# Side-chain substitutions in a nanobody against a DUF2147 protein

The site on this DUF2147 domain-containing protein from Pseudomonadota posed a mixed chemical problem. Aliphatic and aromatic side chains lay among acidic and basic ones, so a binder had to cover nonpolar surface while accommodating charges of both signs. All structures and binding effects described here were computed, and none was measured.

Target sequence: MKLSMKTKAIVLAGLTTLSMSVMAAEPIIGTWQTYEDGQAKAQVRISQSGNTFTGVLVHGNTEKAKKYEGKTVLVGFKSVGNNAYEGKAKDPRWGFGLPATINVNGSHLSIKVPVKGSQTWSRIK

Starting nanobody: QLQLVESGGGLVQAGGSMRLSCAASRNIRSYDMGWHRQAPGKQRELVAKIMDSYTKYADSVKGRFTISRDNTKNTVYLQMNSLKVEDTAVYYCAADRFWSTKPYWGQGTQVTVSS

Co-folded model of the target and the binder:
């Protein structure tokens, strides 16, 4: 009985992406608490699509901040290495973005908008 | 906490010029500064705004009004030329921080343009 041919097509599964969700850890990704005058103001969720990162205001801690839930506040951020990112910070009241840099250090995010100043945000998750 | 005091208003004839000043009690470099106005019976409207890289004007004042700032004196100006009767209003200085929910307002200065 001849059984020919069984090429072991070893498939290759080789889809190699060992992309584990843990290892997709761009430090910028997560939900971040923002502040105004030392008081909790709003929470921004940063997520990735391709090579860019977008921040959306997902929760307002004050009545005034709640008016902007769903608005994009970080646009087109890209990694520049060493837990640093560059993109635009957008004030939803104005309709345009300003150049900004982000540095992430553990559970803290520093965002700098030249001339406008800098803020430190705290990771929620 | 940031205080804004407008000055320079008064009576002027149509076609004339007037310069408003807004003195701030603190450094204003990081603020977006602006002028708004409110005519009798109307809602307050943006007149001019000066931001880091941009200025913006209401269509009704383009070419006639110029906003400027002097950060070393913590002062914002509104130069108003070719004034018209419809420019009559109380003019308010405003200061706003990037991503702020708490803009600051001055008490206003009256501008009256007579024909």
């Amino acid at each position: 009985m001849k059984l020919s041919m069984k090429t072991k097509a070893i498939v290759l599964a080789g889809l190699t992406t060992l992309s584990m969700s843990v290892m997709a850890a761009e430090p910028i990704i997560g939900t971040w608490q923002t502040y105004e005058d030392g008081q909790a103001k709003a929470q921004v969720r940063i997520s990735q699509s391709g090579n860019t990162f977008t921040g959306v205001l997902v929760h307002g801690n004050t009545e005034k901040a709640k008016k902007y839930e769903g608005k994009t506040v970080l646009v087109g951020f890209k990694s520049v290495g060493n837990n640093a990112y560059e993109g635009k910070a957008k004030d939803p009241r104005w309709g345009f973005g300003l150049p900004a840099t982000i540095n992430v250090n553990g559970s803290h995010l520093s965002i700098k908008v030249p001339v406008k100043g800098s803020q430190t945000w705290s990771r929620i998750k | 906490q940031l205080q804004l005091v407008e000055s320079g208003g008064g009576l002027v004839q149509a076609g004339g010029s007037m310069r408003l000043s807004c003195a701030a009690s603190r450094n204003i470099r990081s603020y977006d500064m602006g002028w708004h106005r409110q005519a009798p019976g109307k809602q307050r409207e943006l007149v001019a705004k000066i931001m880091d890289s941009y200025t913006k004007y209401a269509d009704s004042v383009k070419g006639r009004f110029t906003i400027s700032r002097d950060n070393t004196k913590n002062t914002v100006y509104l130069q108003m030329n070719s004034l018209k009767v419809e420019d009559t209003a109380v003019y308010y200085c405003a200061a706003d921080r990037f991503w702020s929910t708490k803009p600051y307002w001055g008490q206003g200065t009256q501008v009256t343009v007579s024909s």

Residues are numbered sequentially along each chain, without an antibody numbering scheme. In the starting model, the binder's CDR3 set F98 and W99 against the target's strands, with polar neighbours meeting target E36, D37, K64 and R93. CDR2 lay against target W94, F96 and V115, and CDR1 reached target K116. Each variant was made from the best design so far, the incumbent, and compared with it.

## D to T at position 96

With D to T at position 96 in CDR3, predicted affinity rose sharply, and the variant became the incumbent. The aspartate had formed a salt bridge with target R93, which threonine only grazed. Elsewhere, binder K49 gained a hydrogen bond to the R93 backbone and binder D32 gained one to target W94. These bonds may have outweighed the costs: the missing bridge, D32 approaching the like charge of target D91, and binder F98 leaving target K90.

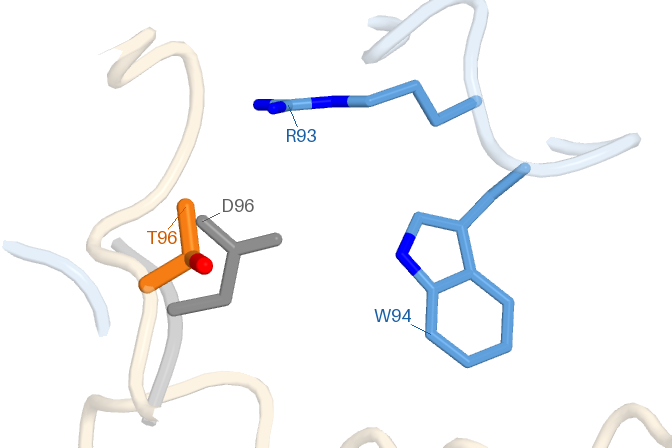
D to T at position 96, with the old side chain gray, the new one orange, and target R93 and W94 blue. Throughout, dashed lines are the polar contacts of just the one model drawn; the discussion ignores those that don't recur across predictions.

## W to K at position 99 and K to Y at position 102

Combining W to K at position 99 with K to Y at position 102 gave a far poorer predicted binder, for which no reliable complex emerged. Binder W99 had nestled among target V73, L74, A89, I111 and W121, while binder K102 had paired with target D37. A charge in that nonpolar pocket was probably costly, but this variant could not separate the two substitutions.

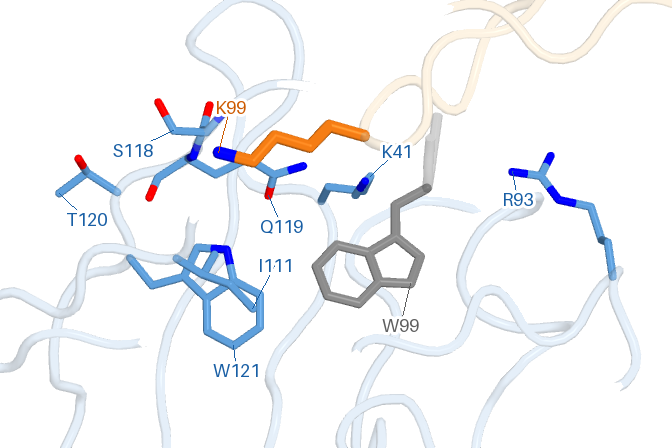
W to K at position 99, overlaid on the incumbent's pose, near target K41, R93, I111 and W121.

## M to F at position 51 and W to F at position 99

M to F at position 51, together with W to F at position 99, was predicted to be strongly deleterious. In CDR2, methionine had rested against target W94, F96, L98 and K116. Both positions stayed hydrophobic, yet the binder could no longer be placed with confidence, suggesting that at least one required a particular shape or polar group.

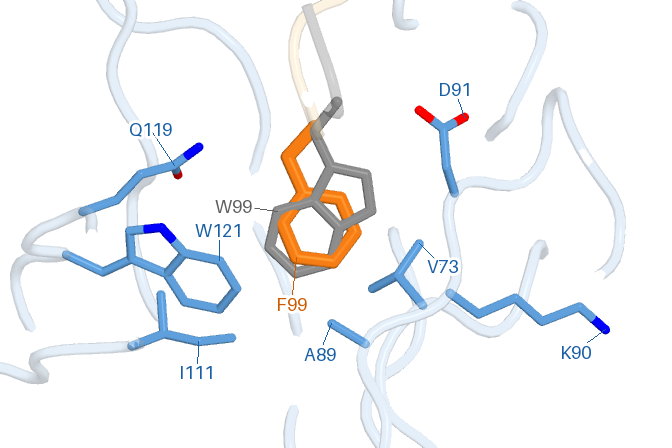
W to F at position 99, with target V73, A89, K90, I111 and W121.

## W to F at position 99

On its own, W to F at position 99 also lowered predicted affinity greatly and left the binding mode uncertain. Phenylalanine is smaller than tryptophan and lacks the indole NH that had hydrogen-bonded to the backbone of target K90. A looser fit might also have disturbed the bonds from the W99 main chain to target K41 and D91. Aromatic character alone was apparently insufficient.

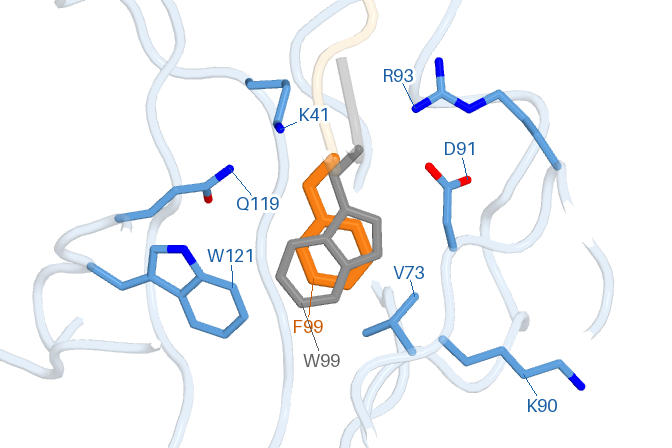
W to F at position 99, among target K41, V73, K90, D91 and W121.

## W to F at position 99 and T to D at position 101

The variant carrying W to F at position 99 and T to D at position 101 was predicted to bind much more weakly, again without a dependable pose. Binder T101 had hydrogen-bonded to target E36 and, through its backbone, to target K64. Aspartate might have repelled E36, but the phenylalanine had already sufficed for a large loss.

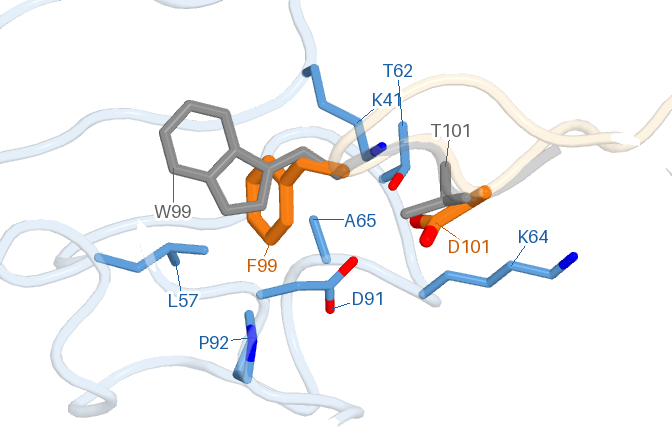
W to F at position 99 and T to D at position 101, with target K41, T62, K64 and D91.

## D to S at position 32

D to S at position 32 in CDR1 was predicted to be about neutral, so the incumbent stayed. Serine gave up the salt bridge to target K116 and the hydrogen bond to target W94. It also removed a negative charge from beside target D91, and binder F98 regained contact with target K90. The gains and losses plausibly cancelled.

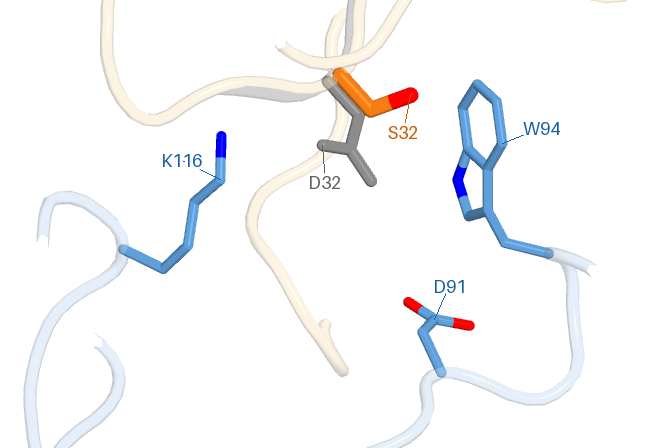
D to S at position 32, beside target D91, W94 and K116.

## K to R at position 49

Predicted affinity fell steeply with K to R at position 49 in CDR2. Lysine had lain against target W94 while hydrogen-bonding to the backbone of target R93, whereas the arginine variant yielded no trustworthy arrangement. Since the charge was conserved, the likelier difficulty was the size and geometry of the guanidinium group.

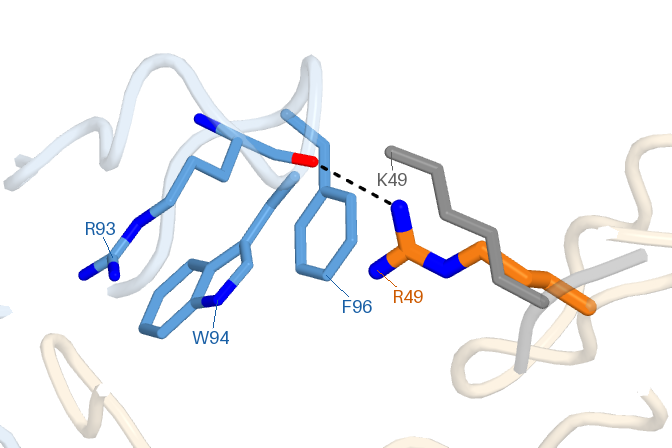
K to R at position 49, with target R93, W94 and F96.

## M to F at position 51 and K to N at position 102

Pairing M to F at position 51 with K to N at position 102 made a poorer predicted binder. Phenylalanine kept methionine's packing partners, while asparagine exchanged the salt bridge to target D37 for hydrogen bonds to target E36 and K64. Binder D52 also lost its salt bridge to target K116. The new bonds may not have repaid the lost ion pairs, though either substitution could have been responsible.

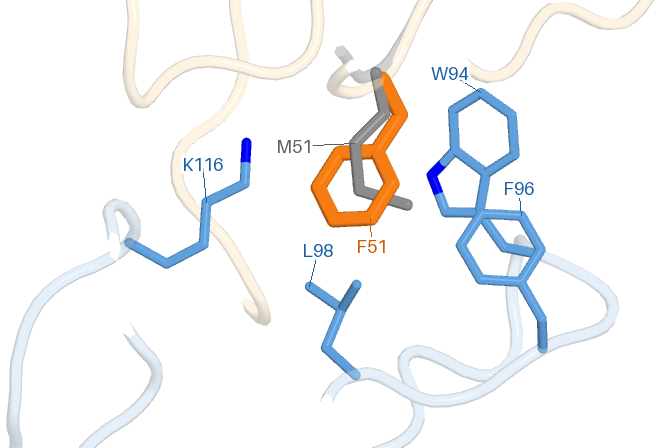
M to F at position 51, with target W94, F96, L98 and K116.

## K to Y at position 102

K to Y at position 102 alone was predicted to be deleterious. Lysine had rested on target E36 and paired with target D37, but tyrosine merely brushed target K64, and the backbone of binder T101 lost its hydrogen bond to that residue. This acidic patch seemed to prefer a positive partner, consistent with the asparagine variant.

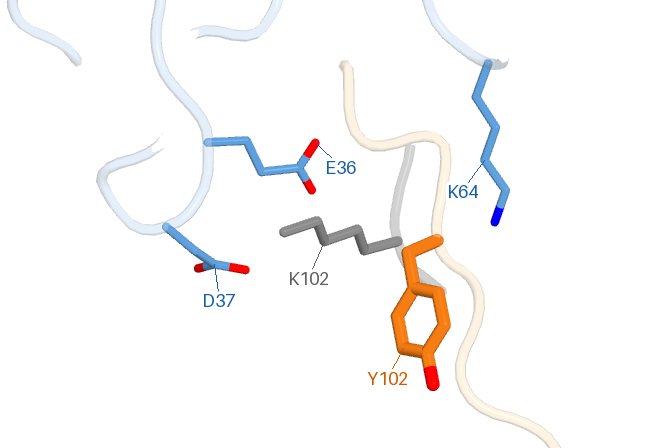
K to Y at position 102, near target E36, D37 and K64.

## S to L at position 30

Predicted affinity was lower with S to L at position 30 in CDR1. Serine had sat against target K116, whereas the larger leucine made only glancing contact with target V115 and K116. Although binder F98 regained target K90, the leucine probably added nonpolar surface without burying it.

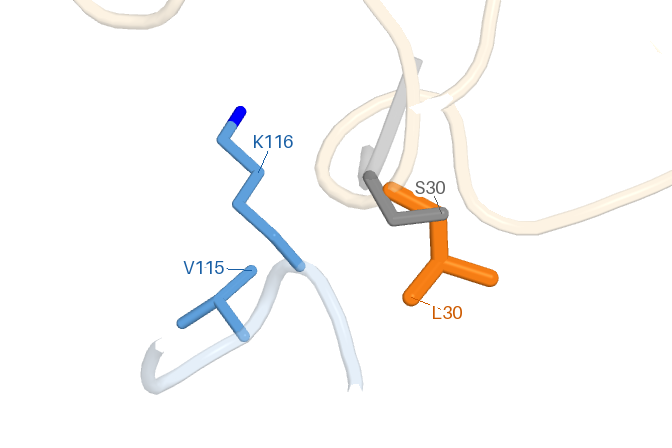
S to L at position 30, beside target V115 and K116.

## R to I at position 29

R to I at position 29 in CDR1 was predicted to be beneficial and was carried forward. Both side chains packed against target V115, and the salt bridge between binder D32 and target K116 was lost, so the contacts did not explain the gain. Possibly a compact hydrophobe suited the valine better than a flexible cation close to K116.

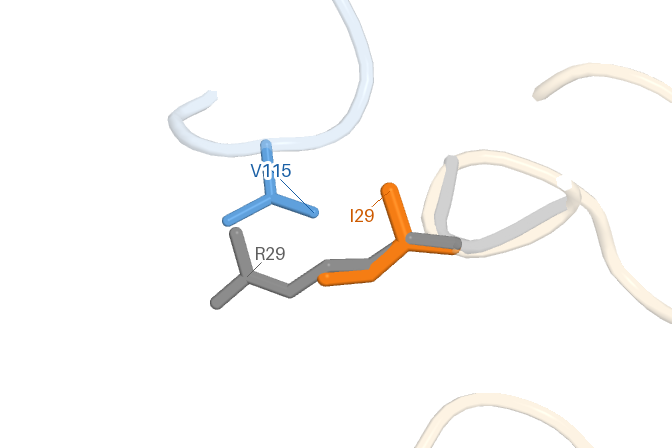
R to I at position 29, with target V115.

## M to F at position 51

Made alone on the new incumbent, M to F at position 51 gave a much poorer predicted binder. The ring met target W94, F96, L98 and K116 just as methionine had, and binder D32 even recovered its bridge to K116. The contacts offered no explanation, although a rigid ring may have fitted less comfortably than a flexible thioether. The earlier pairing with asparagine had cost less, but on a different background.

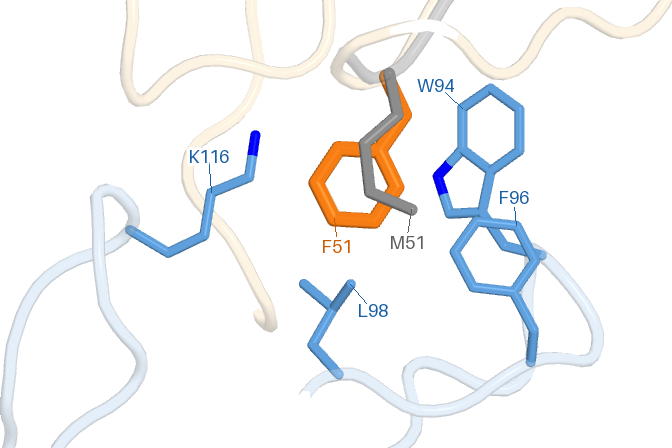
M to F at position 51, among target W94, F96, L98 and K116.

## S to Y at position 30 and T to E at position 101

With S to Y at position 30 and T to E at position 101, the nanobody was predicted to bind more weakly. Tyrosine contacted target V115 in place of K116, which gained a hydrogen bond from the backbone of binder I29. Glutamate kept threonine's backbone bonds and reached target K41 and T62, but replaced a side-chain hydrogen bond to target E36 with a close approach of like charges. That repulsion or the bulk at position 30 could have accounted for the loss.

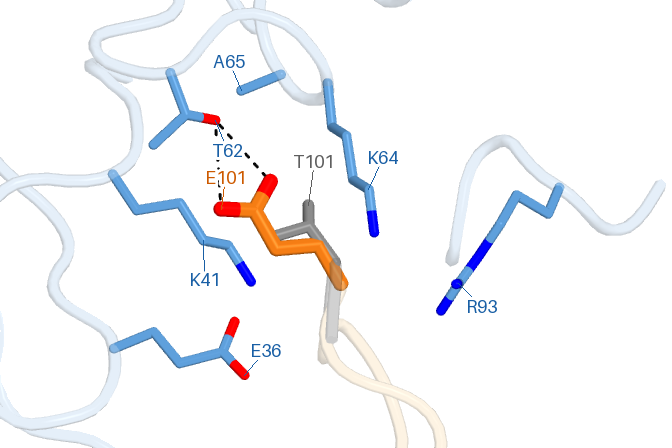
T to E at position 101, with target E36, K41, T62 and K64.

## W to D at position 99

W to D at position 99 sent predicted affinity far lower, and the complex could not be modelled reliably. Aspartate offered little to replace the indole's packing against target V73, L74, I111 and W121. Its carboxylate would presumably also have had to shed water and sit near target D91.

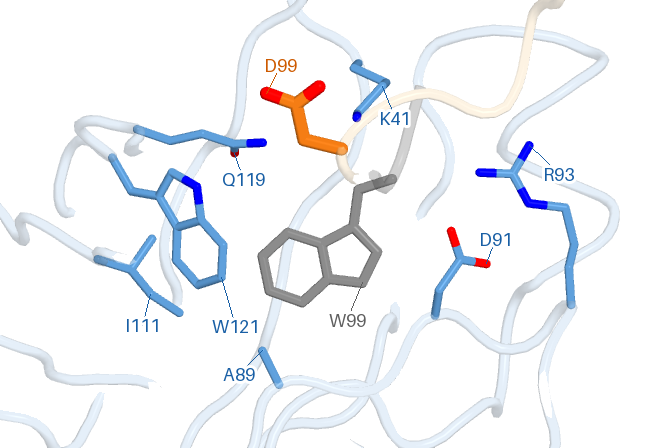
W to D at position 99, overlaid on the incumbent's pose, near target A89, D91, I111 and W121.

## K to I at position 49

K to I at position 49 was predicted to be strongly deleterious. Isoleucine still touched target W94 but could not hydrogen-bond to the backbone of target R93. Nearby contacts shifted too, with target K116 losing binder M51 and D52 while regaining binder D32. Nonpolar contact with W94 appeared to be only part of lysine's contribution.

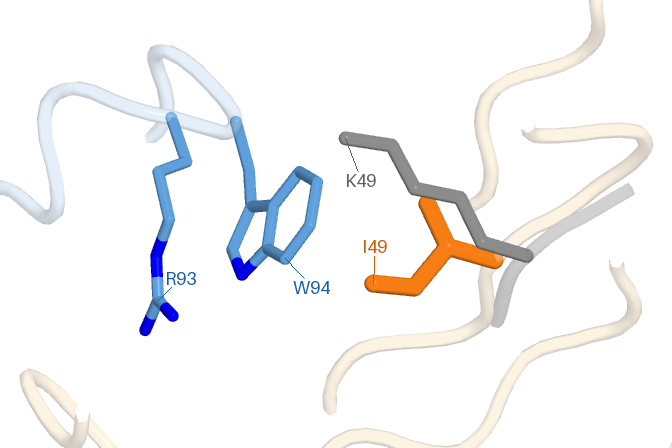
K to I at position 49, beside target R93 and W94.

## Y to R at position 54 and P to Y at position 103

The variant with Y to R at position 54 and P to Y at position 103 was predicted to bind more tightly and became the incumbent. In CDR2, arginine preserved the packing on target F96, perhaps adding a cation–π attraction. In CDR3, proline had scarcely reached target K64, whereas tyrosine hydrogen-bonded to target R93.

Binder R97 also regained a backbone bond to R93 and binder D32 its bridge to target K116, while binder S30, M51 and T101 gave up some contact. Neither substitution was tried alone, so the credit belonged to the pair.

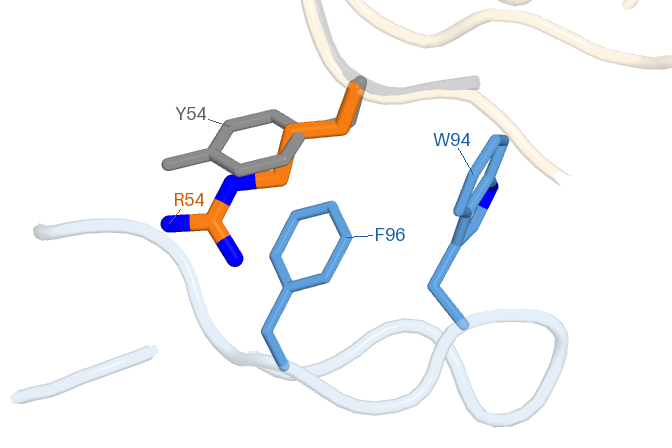
Y to R at position 54, with target W94 and F96.

## K to W at position 49

Predicted affinity dropped sharply after K to W at position 49. Tryptophan packed against target W94 but lost the bond to the backbone of target R93, which binder K56 took over. Binder D32 lost its hydrogen bond to W94, and binder M51 its contact with target K116. As with arginine and isoleucine, the result suggested a need for lysine's slender chain and terminal amine together.

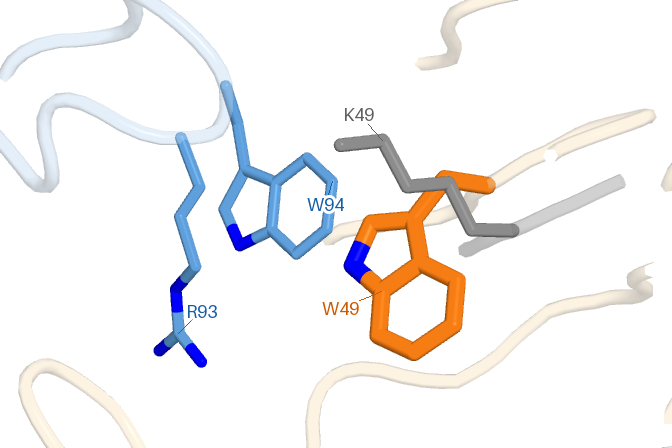
K to W at position 49, near target R93 and W94.

## The resulting design

The best design overall carried R to I at position 29, Y to R at position 54, D to T at position 96 and P to Y at position 103. It was predicted to bind far more tightly than the start, with a confidently modelled interface.

Final sequence: QLQLVESGGGLVQAGGSMRLSCAASRNIISYDMGWHRQAPGKQRELVAKIMDSRTKYADSVKGRFTISRDNTKNTVYLQMNSLKVEDTAVYYCAATRFWSTKYYWGQGTQVTVSS

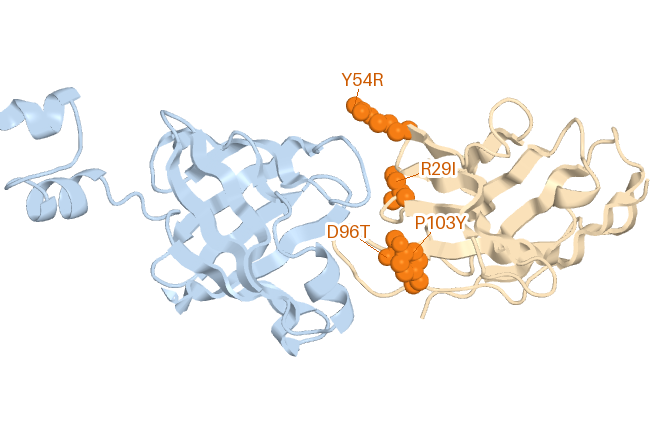
The whole final complex, with the target pale blue, the binder pale orange and the side chains that differ from the start as orange spheres.

## What this target wants from a binder

The predictions favored tryptophan at binder position 99, filling the pocket among the target's strands and bonding to the K90 backbone. They also favored lysine at 49 against target R93 and W94, methionine at 51 against target W94 and F96, and lysine at 102 beside target D37. Binder D52, R97, F98 and S100 contributed contacts but were never varied.

Around that core, the predictions preferred threonine to aspartate at 96 by a wide margin, isoleucine to arginine at 29, and the pair of R54 and Y103. Position 32 accepted either aspartate or serine. They argued against smaller or charged residues at 99, bulk at 30 and, less certainly, an acid at 101 near target E36. Even conservative substitutions at 49, 51 and 99 were predicted to be costly, so preserving charge or hydrophobicity there seemed to be no substitute for preserving shape.